User: The target is a signal transduction histidine kinase dimerisation/phosphoacceptor domain-containing protein from Candidatus Colwellbacteria: MENPGEGQEDHLRVLKHNLKTPLTVVKGYLSFWKNDSNLRFPPKKQKEFVMKALENAEKLEELINTTFEEIMKDYEKKENKVI

The starting design is an 84-residue minibinder: LIEEIKRTIRIINFLKQIRSLLKGIADGLEQLIKTSKDKEIVKGSKGLLKAVKNMTKMVNNALKVAKKRLKKLEKMLAAAIASH

Where does it sit?

Model: Its two helices lie along a largely hydrophobic helical face of the target, from Trp33 and Phe49, past Leu19 and Leu60, to Ile71 and Gln8. All structures and outcomes here are computed, with nothing measured. Each mutant is compared with the parent, the best design so far. Substitutions are in the binder, and the partners they touch are the target's.

User: In helix 1, Arg10 forms a salt bridge with Glu70, and Leu21 touches Lys59, Leu60 and Leu63. Does R10L with L21F outperform the parent?

Model: No, predicted binding is alike. Leu10 loses steady contact, while Phe21 keeps leucine's partners. The salt bridge may be dispensable.

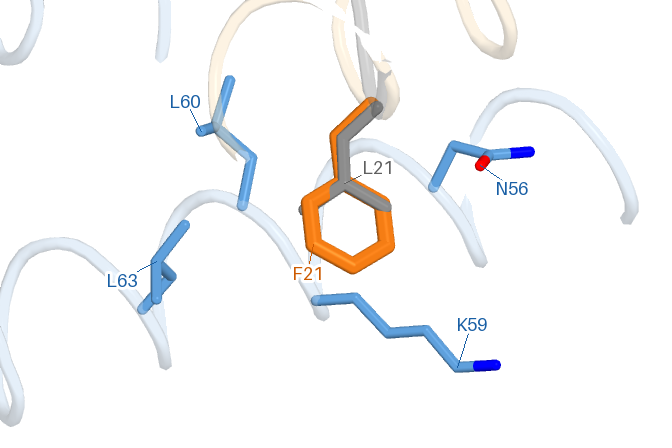
L21F near target Lys59, Leu60 and Leu63, with the old side chain gray, the new orange and the target blue. In every panel, a dashed line is a polar contact in that particular model; the description keeps to bonds found in a majority of the models.

User: Leu32 rests against Gln46, Phe49 and Val50. Is L32Q favourable or unfavourable?

Model: Neither; it is predicted to be neutral. Gln32 meets Trp33 instead, perhaps compensating, and binder Ser36 loses its hydrogen bond to Gln46.

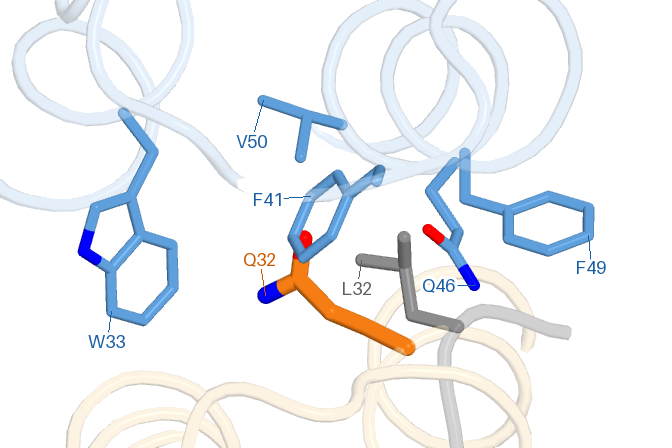
L32Q near target Trp33 and Phe49.

User: Arg7 pairs with Asp74 and touches Tyr75, but lies near the like-charged Lys78. Does R7D reduce affinity?

Model: No, predicted affinity holds. Asp7 pairs with Lys78, apparently trading one salt bridge for another.

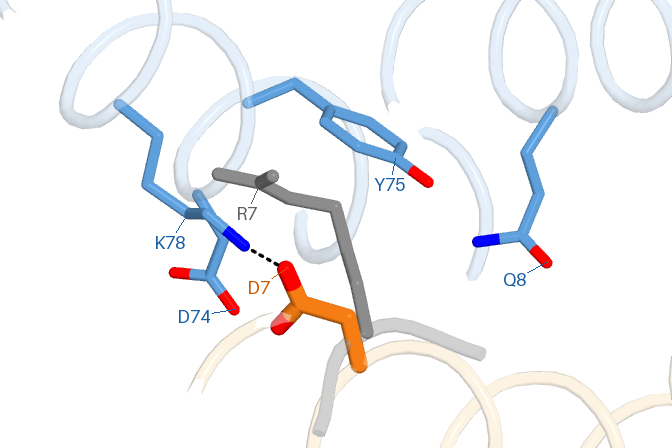
R7D near target Asp74 and Lys78.

User: Ile25 touches Asn56 and Ala57, while Ala51 in helix 2 grazes Val26. Does I25F with A51T beat the parent?

Model: No, it is predicted to do far worse. No reliable bound arrangement emerges, so the new contacts are unknown. The ring may not fit, but neither substitution is isolated.

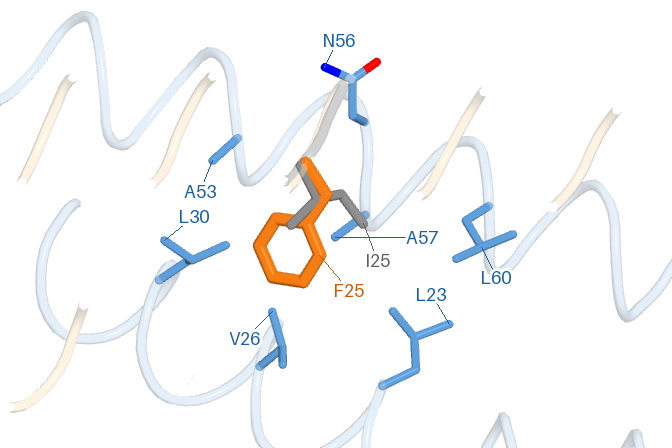
I25F laid onto the parent's pose, near target Asn56 and Ala57.

User: Met55 covers Leu19, Pro22 and Leu23; Arg69 touches Pro4 and hydrogen-bonds to Gln8. Is M55L with R69Q favourable?

Model: It is unfavourable for predicted binding. Leu55 misses Leu23, Gln69 keeps only Pro4, and binder Val59 leaves Leu19. Methionine's longer reach may matter.

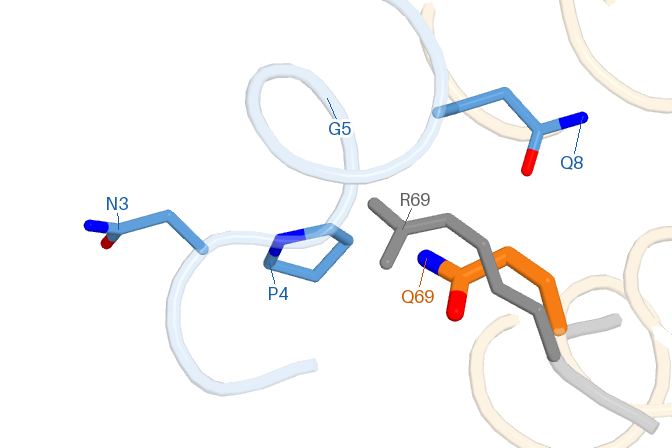
R69Q near target Pro4 and Gln8.

User: Leu22 touches Leu60, and both Gln31 and Leu32 meet Phe49. Do L22W, Q31M and L32V together reduce affinity?

Model: Yes, the predicted drop is large. Trp22 adds Leu19 and Leu23, while Met31 and Val32 touch only Phe49. Binder Met55 and Val59 lose Leu23 and Leu19 respectively, so tryptophan may be crowding them out.

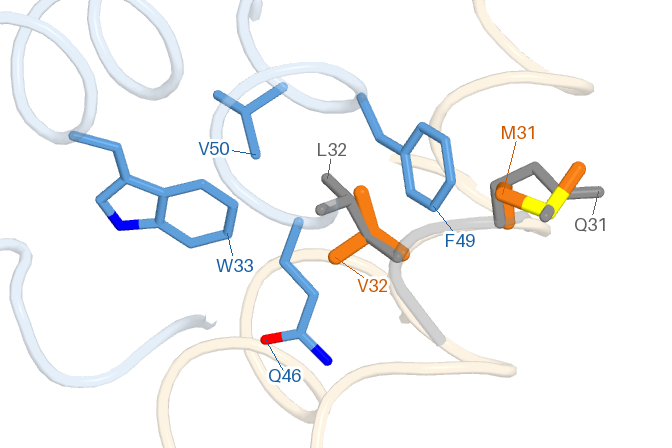
L32V and Q31M near target Phe49 and Val50.

User: Take L22K, L32I and R69K, at the positions facing Leu60, Phe49 and Gln8. Does this mutant outperform the parent?

Model: No, it is predicted to underperform. Lys22 and Lys69 only brush their partners, while Ile32 keeps Phe49 and Val50. A charge beside hydrophobic Leu60 could be costly.

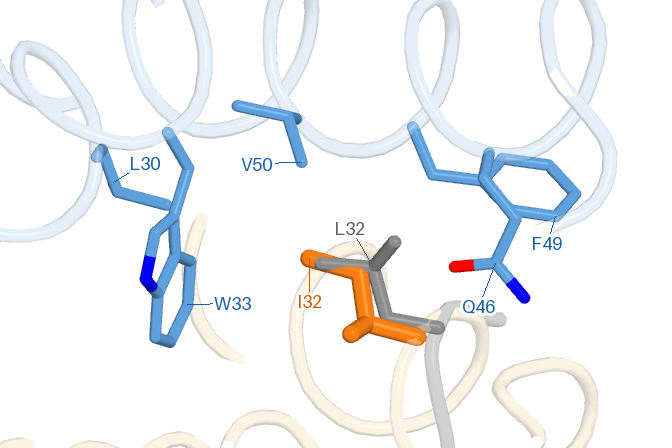
L32I near target Phe49 and Val50.

User: Leu21 lies against Lys59, Leu60 and Leu63, Gln31 meets Phe49, and Leu73 grazes Pro4. How do L21I, Q31L and L73F rate together?

Model: Unfavourably, in the predictions. Ile21 shifts to Asn56 and Leu60, Leu31 keeps Phe49, and Phe73 settles against Pro4. Binder Arg69 loses its hydrogen bond to Gln8, but no single cause stands out.

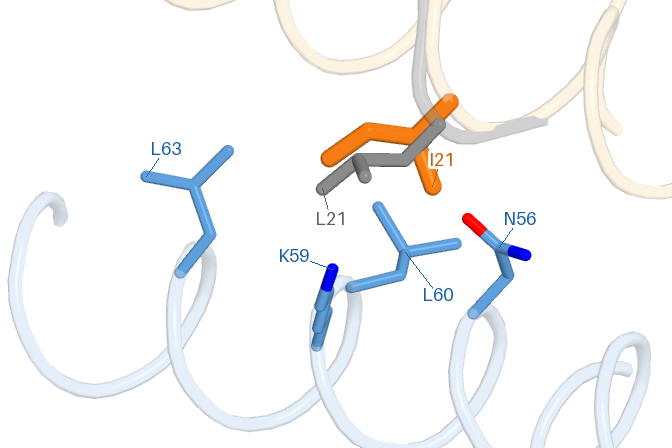
L21I near target Asn56 and Leu60.

User: Ile11 touches Gln8, Leu12 and Ile71; Gly24 grazes Asn56; Leu48 meets Val26, Tyr29 and Trp33. Do I11V, G24S and L48F reduce affinity?

Model: Yes, predicted affinity falls. Val11 retains only Leu12, Ser24 reaches Asn56, and Phe48 keeps leucine's partners. The shorter valine may leave a gap.

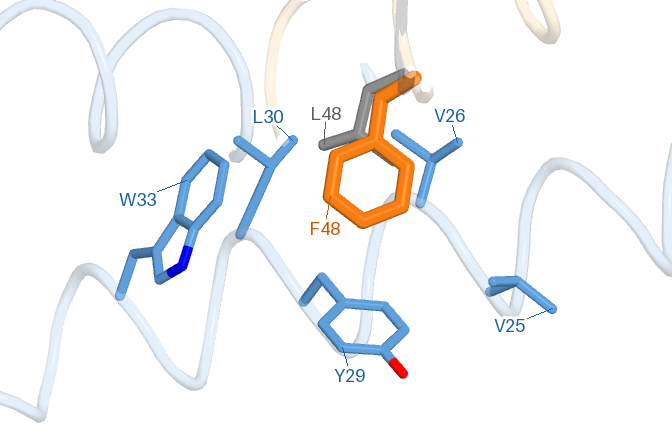
L48F near target Val26, Tyr29 and Trp33.

User: Ile41 in helix 2 touches Trp33 and the target's Phe41. Does I41V outperform the parent?

Model: No, they are predicted to perform alike. Val41 only skims Trp33, suggesting this edge contributes little.

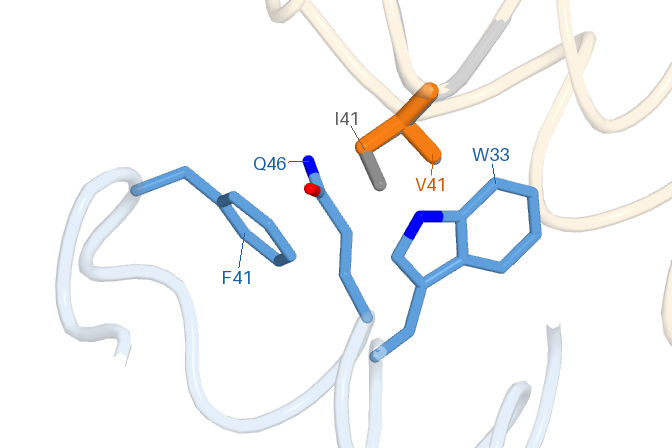
I41V near target Trp33 and Phe41.

User: Leu48 faces Val26, Tyr29 and Trp33, and Leu73 is near Pro4. Is L48F with L73F favourable or unfavourable?

Model: Unfavourable, as modelled. Phe48 swaps Trp33 for Val25, Phe73 meets Pro4, and binder Ile41 loses Phe41. Either ring may be too bulky; both also appear in earlier, poorer mutants.

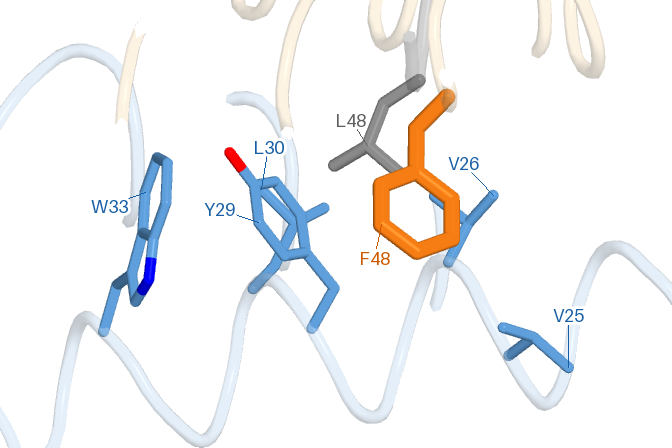
L48F near target Val25, Tyr29 and Trp33.

User: Leu21 contacts Lys59, Leu60 and Leu63, and Ala51 grazes Val26. Does L21E with A51F reduce affinity?

Model: No, computed affinity stays level. Glu21 loses Leu63 but hydrogen-bonds to Asn56, and Phe51 reaches Pro22, Val25 and Val26. Room for a ring at 51 hints that I25F caused the earlier large drop.

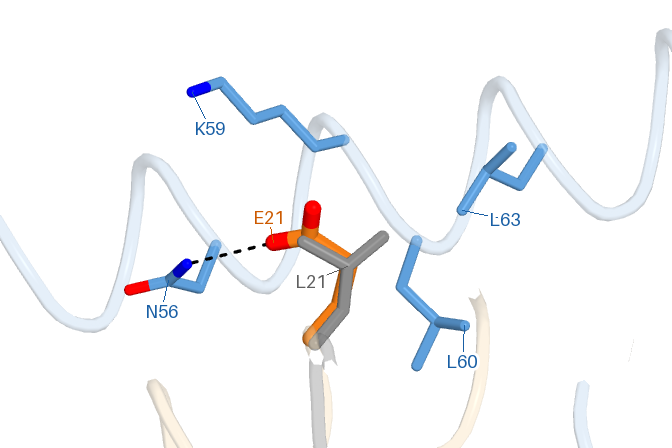
L21E near target Asn56 and Lys59.

User: Met76, late in helix 2, has no steady partner. Does M76L beat the parent?

Model: No, the predictions are similar, probably because Leu76 has none either. The starting design remains the parent.

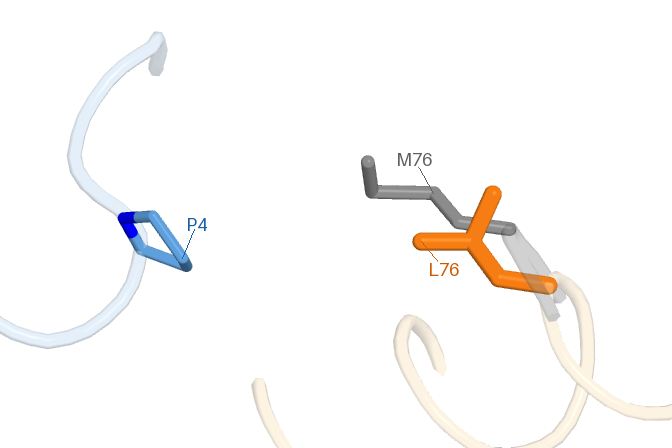
M76L near target Pro4.

User: Val65 has no steady partner, while Arg69 touches Pro4 and hydrogen-bonds to Gln8. Is V65R with R69I favourable or unfavourable?

Model: Favourable for predicted binding, so this mutant becomes the parent. Arg65 reaches His11, Ile69 lies against Pro4 and Gln8, and binder Lys72 and Leu73 close on Pro4. Snugger packing around the target's N-terminus may explain it.

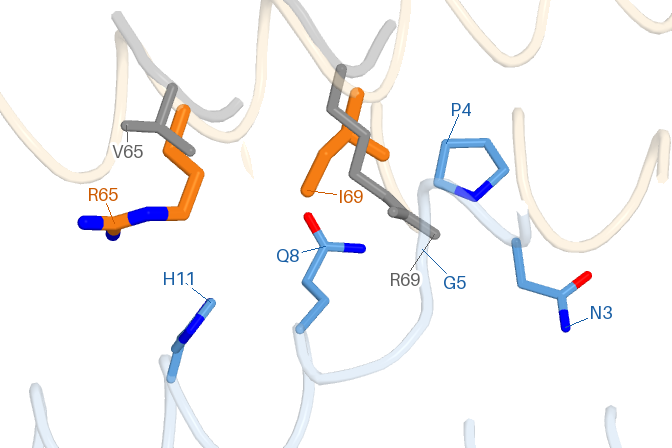
R69I and V65R near target Pro4, Gln8 and His11.

User: Arg65 now touches His11. Does R65K reduce affinity?

Model: No, it is predicted to leave it as is. Lys65 has no steady partner, so that His11 contact seems inessential.

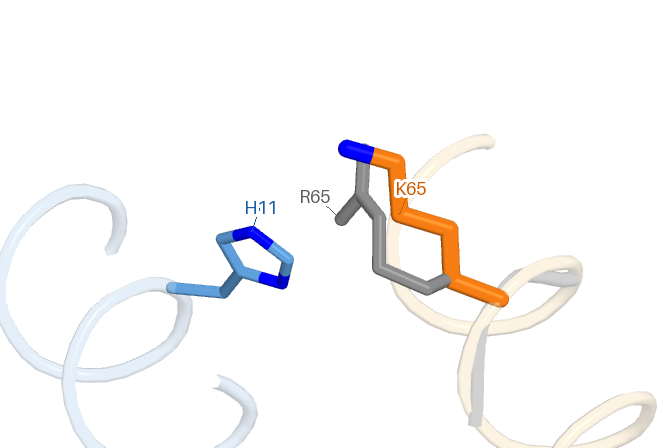
R65K near target His11.

User: Glu3 has no steady partner, and Ile69 meets Pro4 and Gln8. Does E3A with I69E outperform the parent?

Model: No, predicted binding is comparable. Neither new residue holds a contact, and binder Lys72 leaves Pro4, though Thr35 gains a backbone hydrogen bond to Gln46. The contacts therefore don't fully explain the gain from V65R with R69I.

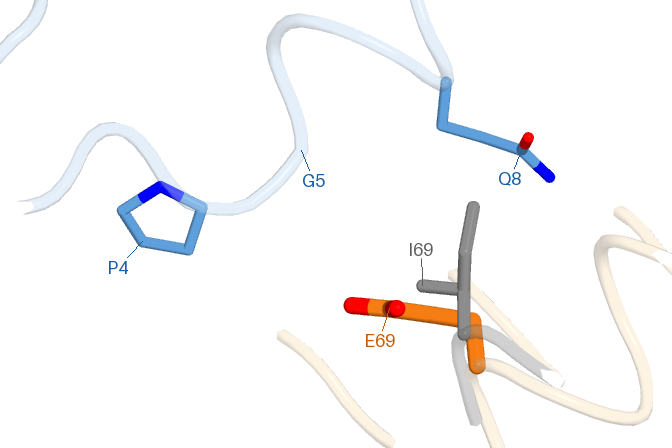
I69E near target Pro4 and Gln8.

User: Glu3 has no lasting contact, Gln17 touches Leu63, and Ala62 grazes Leu15. Are E3G, Q17L and A62S favourable together?

Model: Yes, predicted binding improves, and all three carry forward. Gly3 brushes Lys78, Leu17 keeps Leu63, Ser62 hydrogen-bonds to His11, and binder Arg65 now bonds to Gln8. Leucine plausibly suits a hydrophobic neighbour and serine a polar one, but the credit cannot be divided.

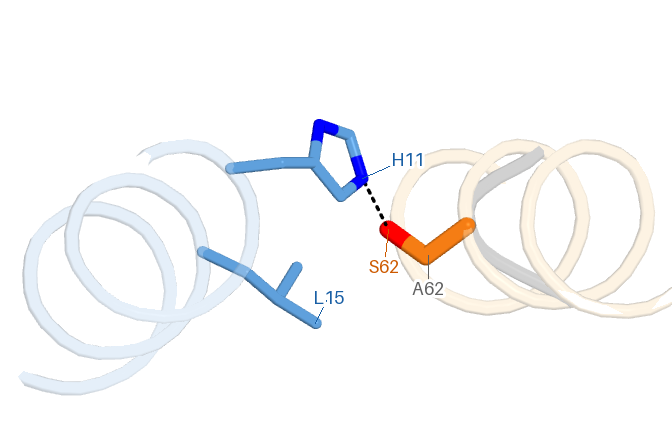
A62S near target His11 and Leu15.

User: Leu21 now touches Lys59 and Leu60, and Leu22 touches Leu60. Does L21Y with L22Q reduce affinity?

Model: No, expected affinity is about the same. Tyr21 adds Leu63, while Gln22 only skims Leu19 and Leu60. The changes may offset each other, or glutamine may simply fit here.

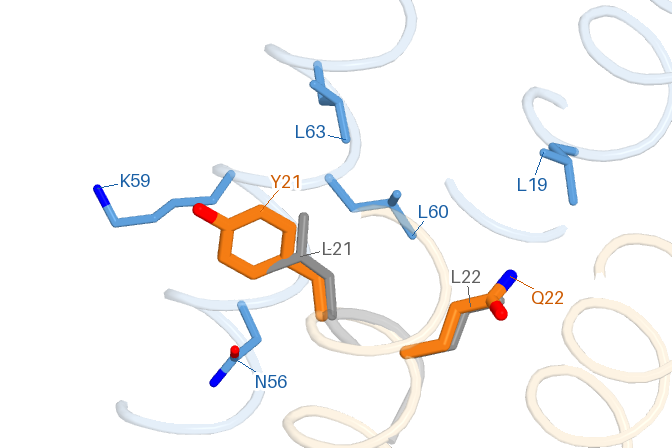
L21Y and L22Q near target Leu19, Leu60 and Leu63.

User: Phe14 lies against Leu63, Thr67, Phe68 and Ile71. Does F14M outperform the parent?

Model: Yes, it is predicted to bind better and is kept. Met14 has the same partners, and binder Ile18 gains Leu63. Flexible methionine may let the helix settle more closely than a rigid ring does.

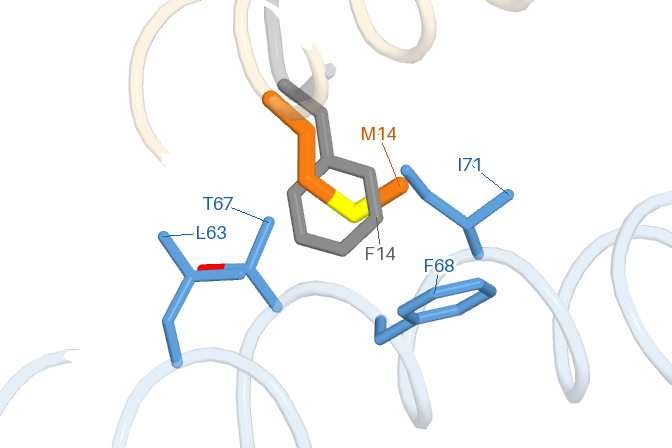
F14M near target Leu63, Thr67, Phe68 and Ile71.

User: Which design is best overall?

Model: That last mutant, carrying E3G, F14M, Q17L, A62S, V65R and R69I. It is predicted to bind far better than the start, with a confidently modelled interface: LIGEIKRTIRIINMLKLIRSLLKGIADGLEQLIKTSKDKEIVKGSKGLLKAVKNMTKMVNNSLKRAKKILKKLEKMLAAAIASH

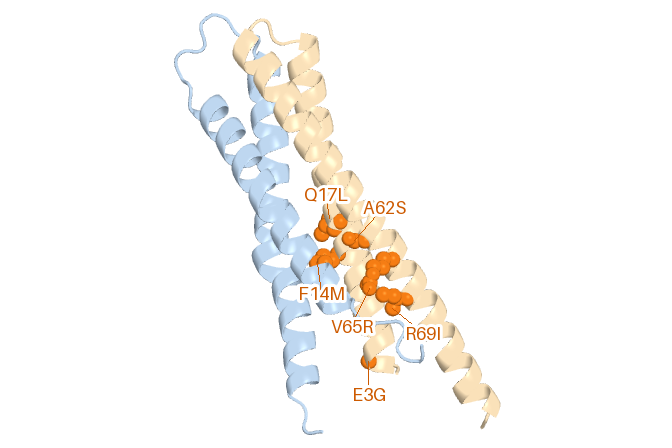
The final complex, with the target pale blue, the binder pale orange and side chains that differ from the start as orange spheres.

User: What does this target want from a binder?

Model: The predictions favour aliphatic side chains along its hydrophobic face. Binder Ile11, Met14, Leu17 and Ile18 cover the patch around Leu63 and Ile71, with methionine over phenylalanine at 14 the only isolated improvement. Ile25 sits against Ala57, Leu48 against Tyr29 and Trp33, and Met55 and Val59 against Leu19. Near the target's N-terminus, they favour polar Ser62 and Arg65 facing His11 and Gln8, with Ile69 beside Pro4, although 65 and 69 accept alternatives.

Binder positions 7, 10, 21, 32, 41 and 76 tolerate some change. The substitutions to avoid are large aromatics at 22, 25, 48 and 73, lysine at 22, and shorter side chains at 11 and 55, though each of these warnings rests on mutants with several changes.